# A nanobody against a MerR family transcriptional regulator: residue by residue

Target, a MerR family transcriptional regulator from Bacillales: MKDVLTIGQLAKQANISPSAIRFYESIGIIPNPKRVNGQRRYTMETLDQLQFIQTAQSAGFNNKEIIMLLEGFDDEIIPSKRWNEMATAKCRELEEKKTKIDTMMNILSNGLQCTCSTWSECLSKVDSSGICN

Starting nanobody, the first lead, with residues numbered sequentially along the chain: QVQLQESGGGLVQPGGSLRLSCAASGRISSTSYWSWFRQAPGKEREFVAVASGLFGNTFYADSVQGRFTVSRDDAKNTVYLQMNSLKPEDTAVYYCAIESGLFSRSPYEYWGQGTQVTVSA

Predicted starting complex, target first:
Amino acid sequence: MKDVLTIGQLAKQANISPSAIRFYESIGIIPNPKRVNGQRRYTMETLDQLQFIQTAQSAGFNNKEIIMLLEGFDDEIIPSKRWNEMATAKCRELEEKKTKIDTMMNILSNGLQCTCSTWSECLSKVDSSGICN
Amino acid sequence: QVQLQESGGGLVQPGGSLRLSCAASGRISSTSYWSWFRQAPGKEREFVAVASGLFGNTFYADSVQGRFTVSRDDAKNTVYLQMNSLKPEDTAVYYCAIESGLFSRSPYEYWGQGTQVTVSA
Repeated sequence: MKDVLTIGQLAKQANISPSAIRFYESIGIIPNPKRVNGQRRYTMETLDQLQFIQTAQSAGFNNKEIIMLLEGFDDEIIPSKRWNEMATAKCRELEEKKTKIDTMMNILSNGLQCTCSTWSECLSKVDSSGICN
Repeated sequence: QVQLQESGGGLVQPGGSLRLSCAASGRISSTSYWSWFRQAPGKEREFVAVASGLFGNTFYADSVQGRFTVSRDDAKNTVYLQMNSLKPEDTAVYYCAIESGLFSRSPYEYWGQGTQVTVSA
């Protein structure tokens, strides 16, 4: 693995502040960087970790859960029974959320086909399947 | 076991372009990192570019930023390096490498045999 990124390059590519990166280092959610010629250098793996963290947070994971997920992918650590149970439950929860999101997208998409001009009018015309009447 | 084969190297004049390809035999995880390295005579191997599969990130050495573009085609198990505005300093043997990604449970690293790129008037 190549330690090629400066903190500025990492922050820019991850679209996150340098201070947030240092916070994640301090709580152990990402590894402390190596020094190359006295300069902090980060890996592409750390960039992927930051983007994974941001994606998981957007999906409603807390930091404790994210640390547990990342721990389970370290090949020096065998996933615990608790990790497997948590991951399974979250997969089920995410699938349920995905179904609800798809339903809302269908309702909105079909509602956009309506010739209504106000929210009140649109809601009264669109049935539970999202079809405009 | 995965084998990597680079192609597309050759002789080119300064300012010219080349496109390197690296094809993998065998199954490669979509989360893997595909990298290019180069080694000029008498020098240590140096990083050139990397393409991540998980989030589509790319990163380049300062010496090639803006001139080189790395891309990957997972359907073809191939990574490319488009090299534009070539300079004599780019003369080297270019190596393709694949490394395990973030979610790999079995770490791996595969290297190609290299392809020669020569930039001379």

Structures and effects alike were worked out by computer from the modelled interface; nothing here was measured in an experiment.

## Y33R/N57R

What happens when the binder's Y33, in CDR1, and N57, in CDR2, both become arginine?

The modelled interaction gets much weaker, and the starting design remains the current lead. In that lead, Y33 lies against the target's M1, M44, E45 and D48 and hydrogen-bonds to D48. N57 rests on L47 and hydrogen-bonds to D48 and Q51. With both arginines in place, the model finds no placement it can trust. Arginine's positive charge might seem welcome beside the acidic E45 and D48, but it probably does not make up for the lost aromatic ring and compact amide. The two replacements came together, so their shares of the damage are unknown.

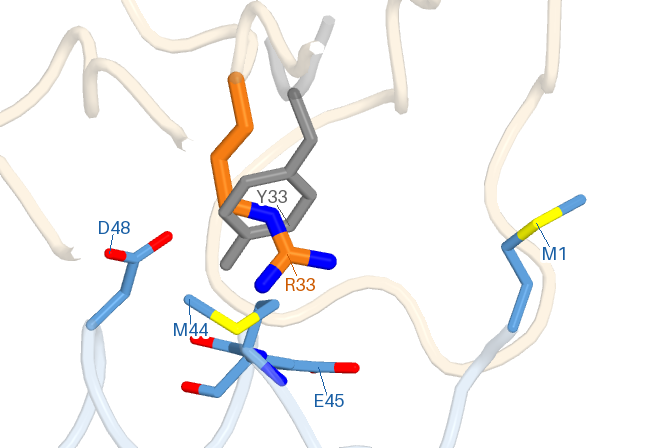
Close-up of Y33R with target residues M1, M44, E45 and D48; the old side chain is gray, the new one orange and the target's residues blue. The close-ups each come from a single predicted structure, whose polar contacts are dashed; some don't hold up in repeat predictions, and the text doesn't count them.

## F59P/L102I

Can the binder's F59, in CDR2, become proline while L102, in CDR3, becomes isoleucine?

This design is predicted to be very harmful, so the lead does not change. F59 sits among the target's V4, L5, Q9 and M44, while L102 lies against D48 and Q49. Neither new residue has a reliable modelled position. Proline is smaller than phenylalanine and has no aromatic ring, so it probably fills the largely greasy area around F59 poorly. Isoleucine is much closer in character to leucine, but the pair cannot show whether that replacement is harmless.

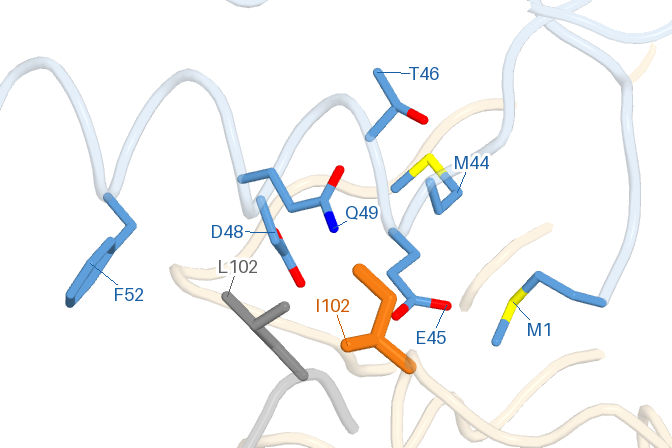
Close-up of L102I, laid onto the earlier design's pose, with target residues M1, M44, E45, T46, D48, Q49 and F52.

## N57V

What if N57 alone, in CDR2, becomes valine?

The modelled interface deteriorates badly, and the lead is kept. The asparagine touches the target's L47 and hydrogen-bonds to D48 and Q51. Valine could still offer a greasy surface to L47, but its side chain cannot form hydrogen bonds, which is the likely reason for the loss. The model no longer settles on a dependable pose. As this is a single replacement, the harm belongs to position 57 itself.

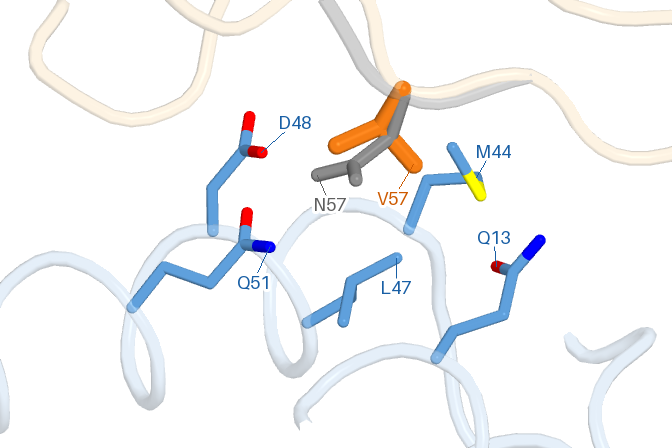
Close-up of N57V, laid onto the earlier design's pose, with target residues Q13, M44, L47, D48 and Q51.

## P107G

Does it matter if P107, late in CDR3, becomes glycine?

It is predicted to be harmless: the interaction stays about as strong as before, and the lead is not replaced. The proline has no lasting contact with the target, and neither does the glycine. With nothing at the interface lost or gained at this position, a flat result is unsurprising.

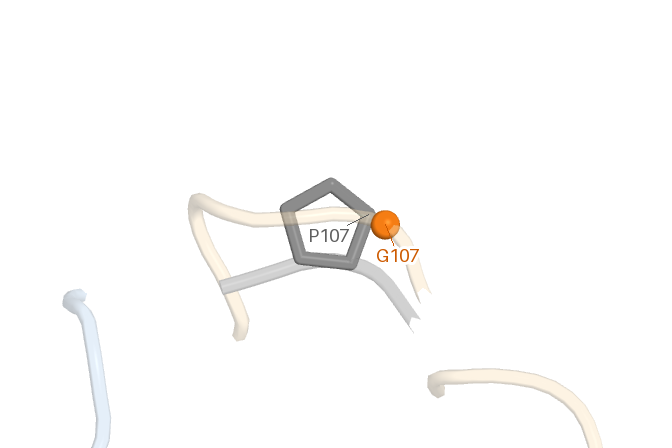
Close-up of P107G, with the old binder laid onto the new pose; no target residue is close enough to be drawn.

## S104R/P107K

How does CDR3 fare with two positive charges, arginine for S104 and lysine for P107?

The modelled interface improves, and this design becomes the current lead. S104 only brushed the target's F73; R104 touches F73 and D74, still lightly. The clearer change is at position 107, where the lysine forms a salt bridge with the target's E45 and the proline had made no steady contact. Attraction between opposite charges is a plausible source of the gain. Still, the replacements arrived together, and neither can be given the credit alone.

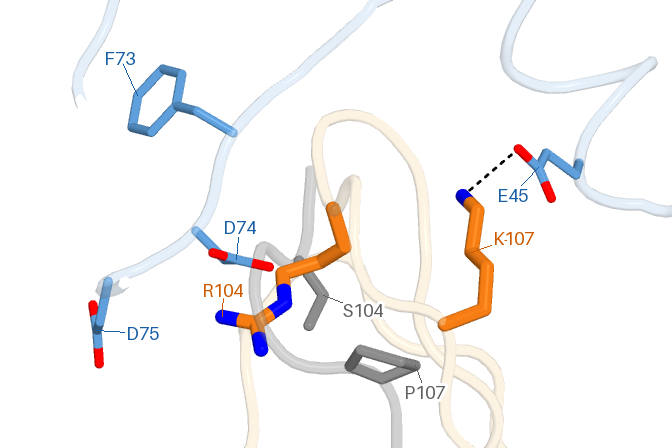
Close-up of S104R and P107K with target residues E45, F73, D74 and D75.

## V50F/R104G

Starting from the new lead, what do phenylalanine at V50, in CDR2, and glycine at R104, in CDR3, do together?

The modelled interaction becomes far weaker, and both replacements are dropped. V50 lies against the target's M44, while R104 lightly touches F73 and D74. In the new design, neither position keeps a trustworthy placement. Phenylalanine is much bulkier than valine and may not fit the space beside M44; glycine also removes the arginine's charge. The contacts do not show which replacement does more harm.

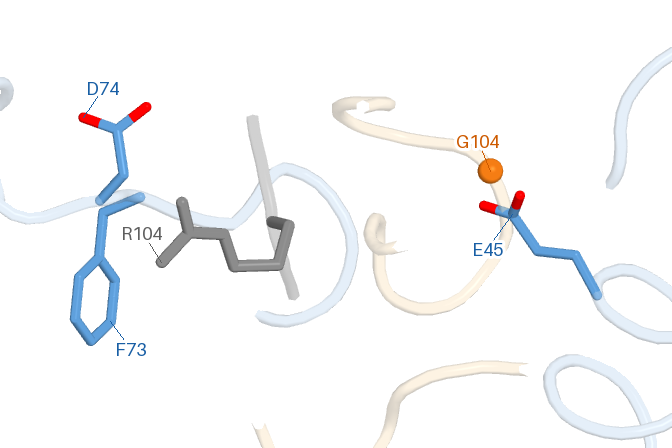
Close-up of R104G, laid onto the earlier design's pose, with target residues E45, F73 and D74.

## S52I/F59Y

Can CDR2 take isoleucine at S52 and tyrosine at F59?

The pair is predicted to be very harmful, leaving the lead in place. S52 hydrogen-bonds to the target's D48, and F59 fills the area around V4, L5, Q9 and M44. Isoleucine cannot keep the side-chain hydrogen bond, a likely part of the problem. Tyrosine keeps the aromatic ring but adds a polar hydroxyl; whether that matters cannot be told here. Once again the model gives no pose worth relying on.

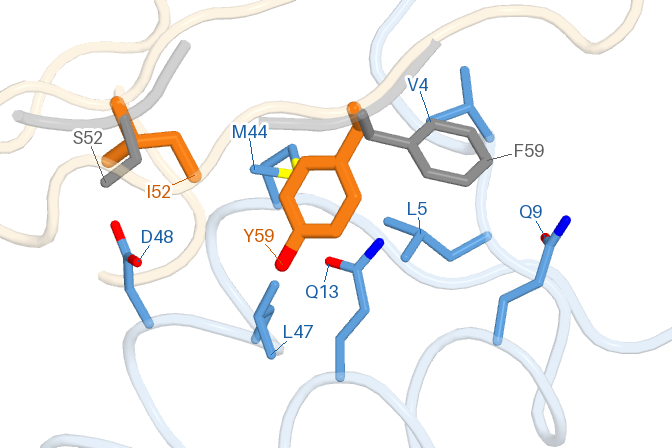
Close-up of S52I and F59Y, laid onto the earlier design's pose, with target residues V4, L5, Q9, Q13, M44, L47 and D48.

## F103Y

What does one added hydroxyl do at F103, in CDR3?

The modelled interface deteriorates severely, and phenylalanine stays. F103 nestles against the target's F52, L69 and L70, and its backbone hydrogen-bonds with the backbone of F73. Tyrosine is also aromatic, but its polar hydroxyl probably suits these greasy neighbors less well. The tyrosine design has no confident placement, so what the new side chain would touch remains uncertain.

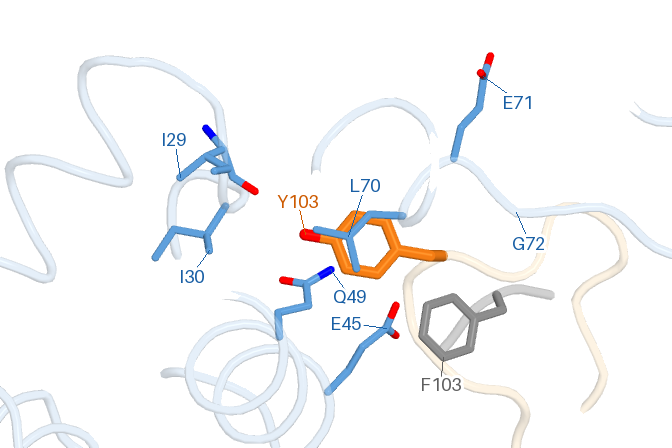
Close-up of F103Y, laid onto the earlier design's pose, with target residues I29, I30, E45, Q49, L70, E71 and G72.

## S52A

What is left if S52, in CDR2, is trimmed to alanine?

The modelled interaction gets much weaker, and serine is retained. Its hydrogen bond to the target's D48 disappears, leaving alanine with only a slight touch on the same residue. Alanine is small enough to raise little concern about crowding, so the missing hydroxyl is the most likely cause. Because nothing else was replaced, this design ties the loss directly to position 52.

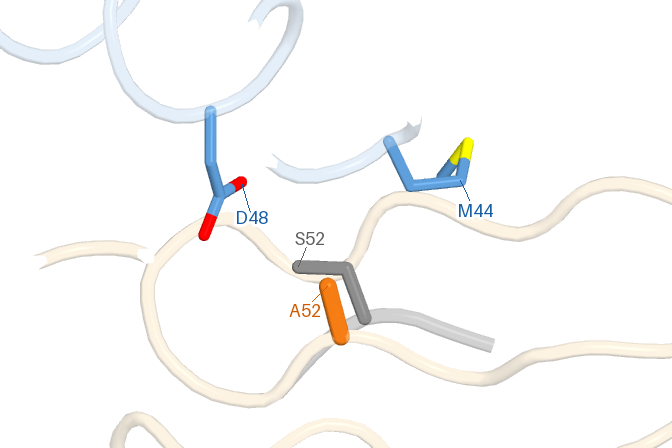
Close-up of S52A with target residues M44 and D48.

## A97E/L102G

Within CDR3, what follows from glutamate at A97 and glycine at L102?

The modelled interface gets better, and both replacements join the lead. At position 102, leucine had lain against the target's E45, D48, Q49 and L70; glycine only grazes F73. Elsewhere, the binder's L54 now meets D48, and F103 gains contact with E45 and D48 while losing L69. Smaller glycine may give its neighbors room to settle differently. E97 shows no steady target contact here, so its part in the gain is unexplained, and the pair cannot be separated.

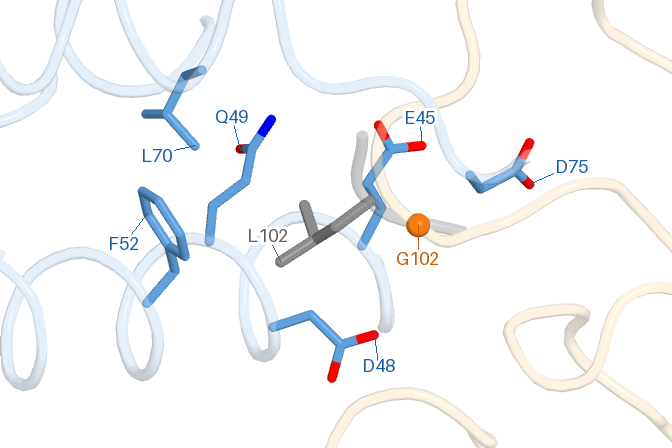
Close-up of L102G with target residues E45, D48, Q49, F52, L70 and D75.

## Y33W

Can the larger aromatic tryptophan stand in for Y33, in CDR1?

It is predicted to be very harmful, so tyrosine remains in the lead. Y33 lies against the target's M44, E45 and D48, with a hydrogen bond to D48. Tryptophan is aromatic too, but it is bulkier and lacks tyrosine's hydroxyl, and either difference could spoil the fit. The model offers no reliable pose for it. Here position 33 is tested alone, so the harm can be assigned to this replacement.

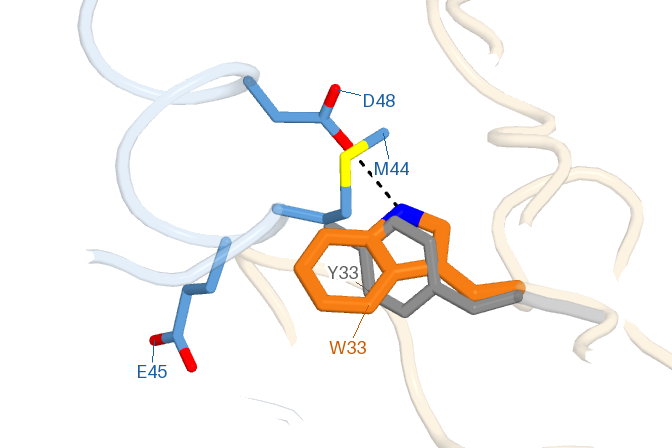
Close-up of Y33W with target residues M44, E45 and D48.

## S35T

What does the small step from serine to threonine do at S35, in CDR1?

The modelled interaction gets stronger, and T35 enters the current lead. Serine had no steady contact with the target, whereas threonine just reaches K2. Threonine carries one extra methyl group, which may account for the new touch. So slight a contact does not fully explain the improvement.

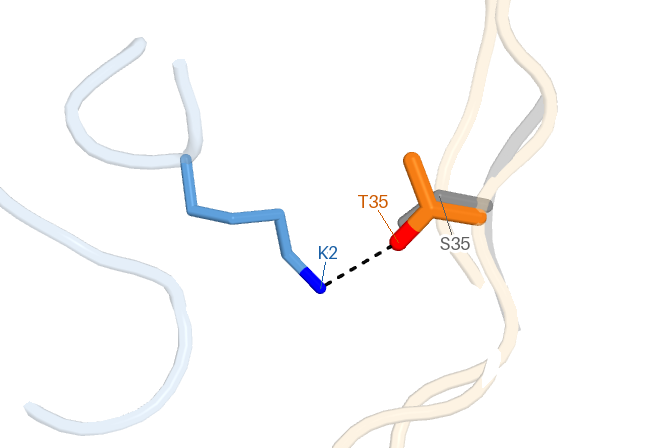
Close-up of S35T with target residue K2.

## S52Y

Would a much larger side chain that still carries a hydroxyl work at S52, in CDR2?

The modelled interface suffers heavily, and the lead keeps its serine. S52's hydrogen bond to the target's D48 is not reproduced in any pose the model trusts. Tyrosine can form hydrogen bonds, so its bulk is the likelier obstacle. Being polar does not appear to be enough here; the side chain probably has to be small as well.

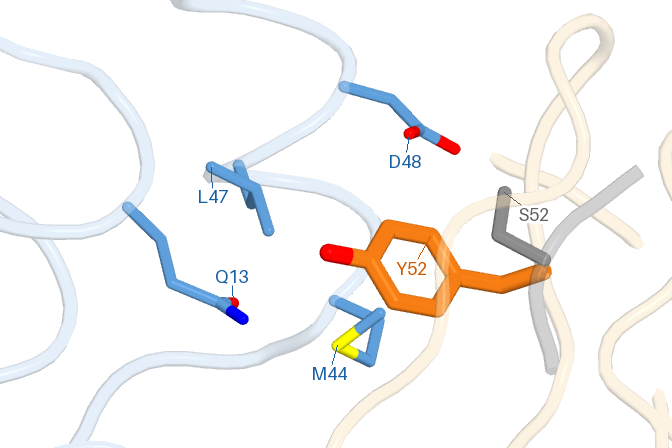
Close-up of S52Y, laid onto the earlier design's pose, with target residues Q13, M44, L47 and D48.

## W34M

Is the tryptophan at W34, in CDR1, needed?

Swapping it for methionine is predicted to be harmless, with the interaction essentially unchanged, and the lead keeps W34. Neither side chain makes steady contact with the target. Some contacts shift elsewhere: the binder's F103 gains F73, while R104 loses its contact with D75 and R105 loses its hydrogen bond to the backbone of G72. These differences bring no clear overall change, and the contacts do not say why.

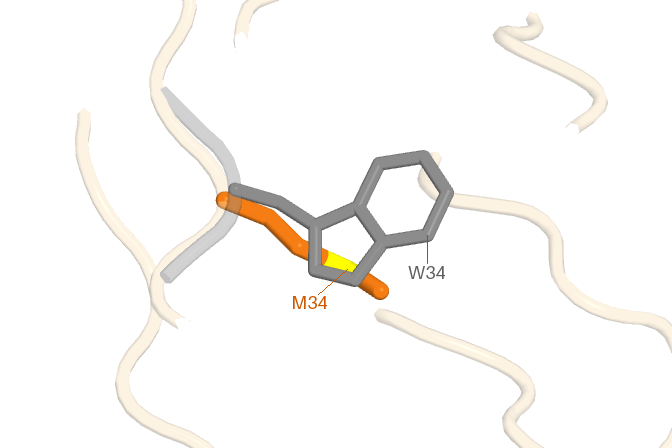
Close-up of W34M; no target residue is close enough to be drawn.

## T35S/R104S

What if T35, in CDR1, returns to serine and R104, in CDR3, becomes serine too?

The modelled interaction weakens greatly, and both replacements are rejected. R104 had formed a salt bridge with the target's D75, which uncharged serine cannot do. T35's light touch on K2 also goes. Beyond these positions, F103 loses E45 and its backbone hydrogen bond with F73, and R105 loses its bond to the backbone of G72. The missing charge at 104 is a plausible main cause, but the pair does not prove it.

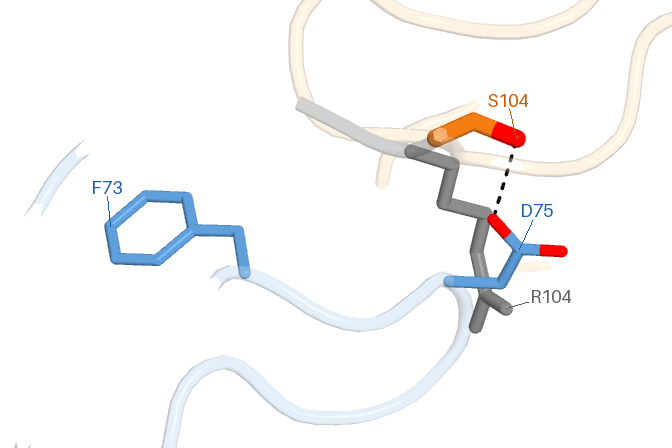
Close-up of R104S with target residues F73 and D75.

## The final lead

The best design overall is the one carrying S35T, A97E, L102G, S104R and P107K. Its modelled interaction is much stronger than that of the starting design, though confidence in its predicted interface is only moderate.

Final nanobody: QVQLQESGGGLVQPGGSLRLSCAASGRISSTSYWTWFRQAPGKEREFVAVASGLFGNTFYADSVQGRFTVSRDDAKNTVYLQMNSLKPEDTAVYYCEIESGGFRRSKYEYWGQGTQVTVSA

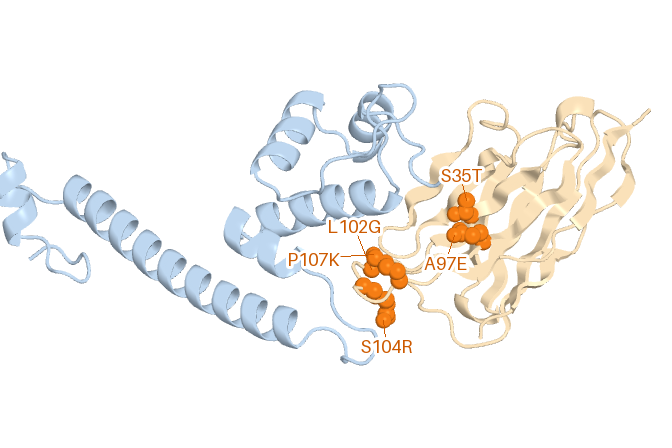
The whole final complex, with the target pale blue, the binder pale orange and the side chains that differ from the start shown as orange spheres.

## What this target wants from a binder

The predictions favor a binder that meets the target's D48 with small or well-fitted polar groups. Position 52 wants serine: alanine and tyrosine each fail alone, and isoleucine fails in a pair. Position 57 wants asparagine, since valine alone is very harmful. Position 33 wants tyrosine; tryptophan fails alone and arginine fails in a pair.

Greasy surfaces favor phenylalanine. At 103 it meets F52 and L70, and even tyrosine is predicted to be harmful. At 59 it meets V4, L5 and M44, but proline and tyrosine were tried there only alongside other replacements, so that preference is less certain.

Charge appears to help where it finds its opposite. In the final model, K107 pairs with E45, R104 with D75, and both E97 and E99 with K2. The first three arrived in pairs, so their separate value is unproven. R105 has a useful bond to the backbone of G72 but also sits near the like-charged R82, a reason for caution about adding more positive charge there.

Positions 34 and 107 tolerate the neutral replacements tried, methionine and glycine. Glycine at 102 is acceptable alongside E97, and threonine at 35 is favored over serine. What to avoid is losing the polar contacts with D48, or forcing bulk into position 52.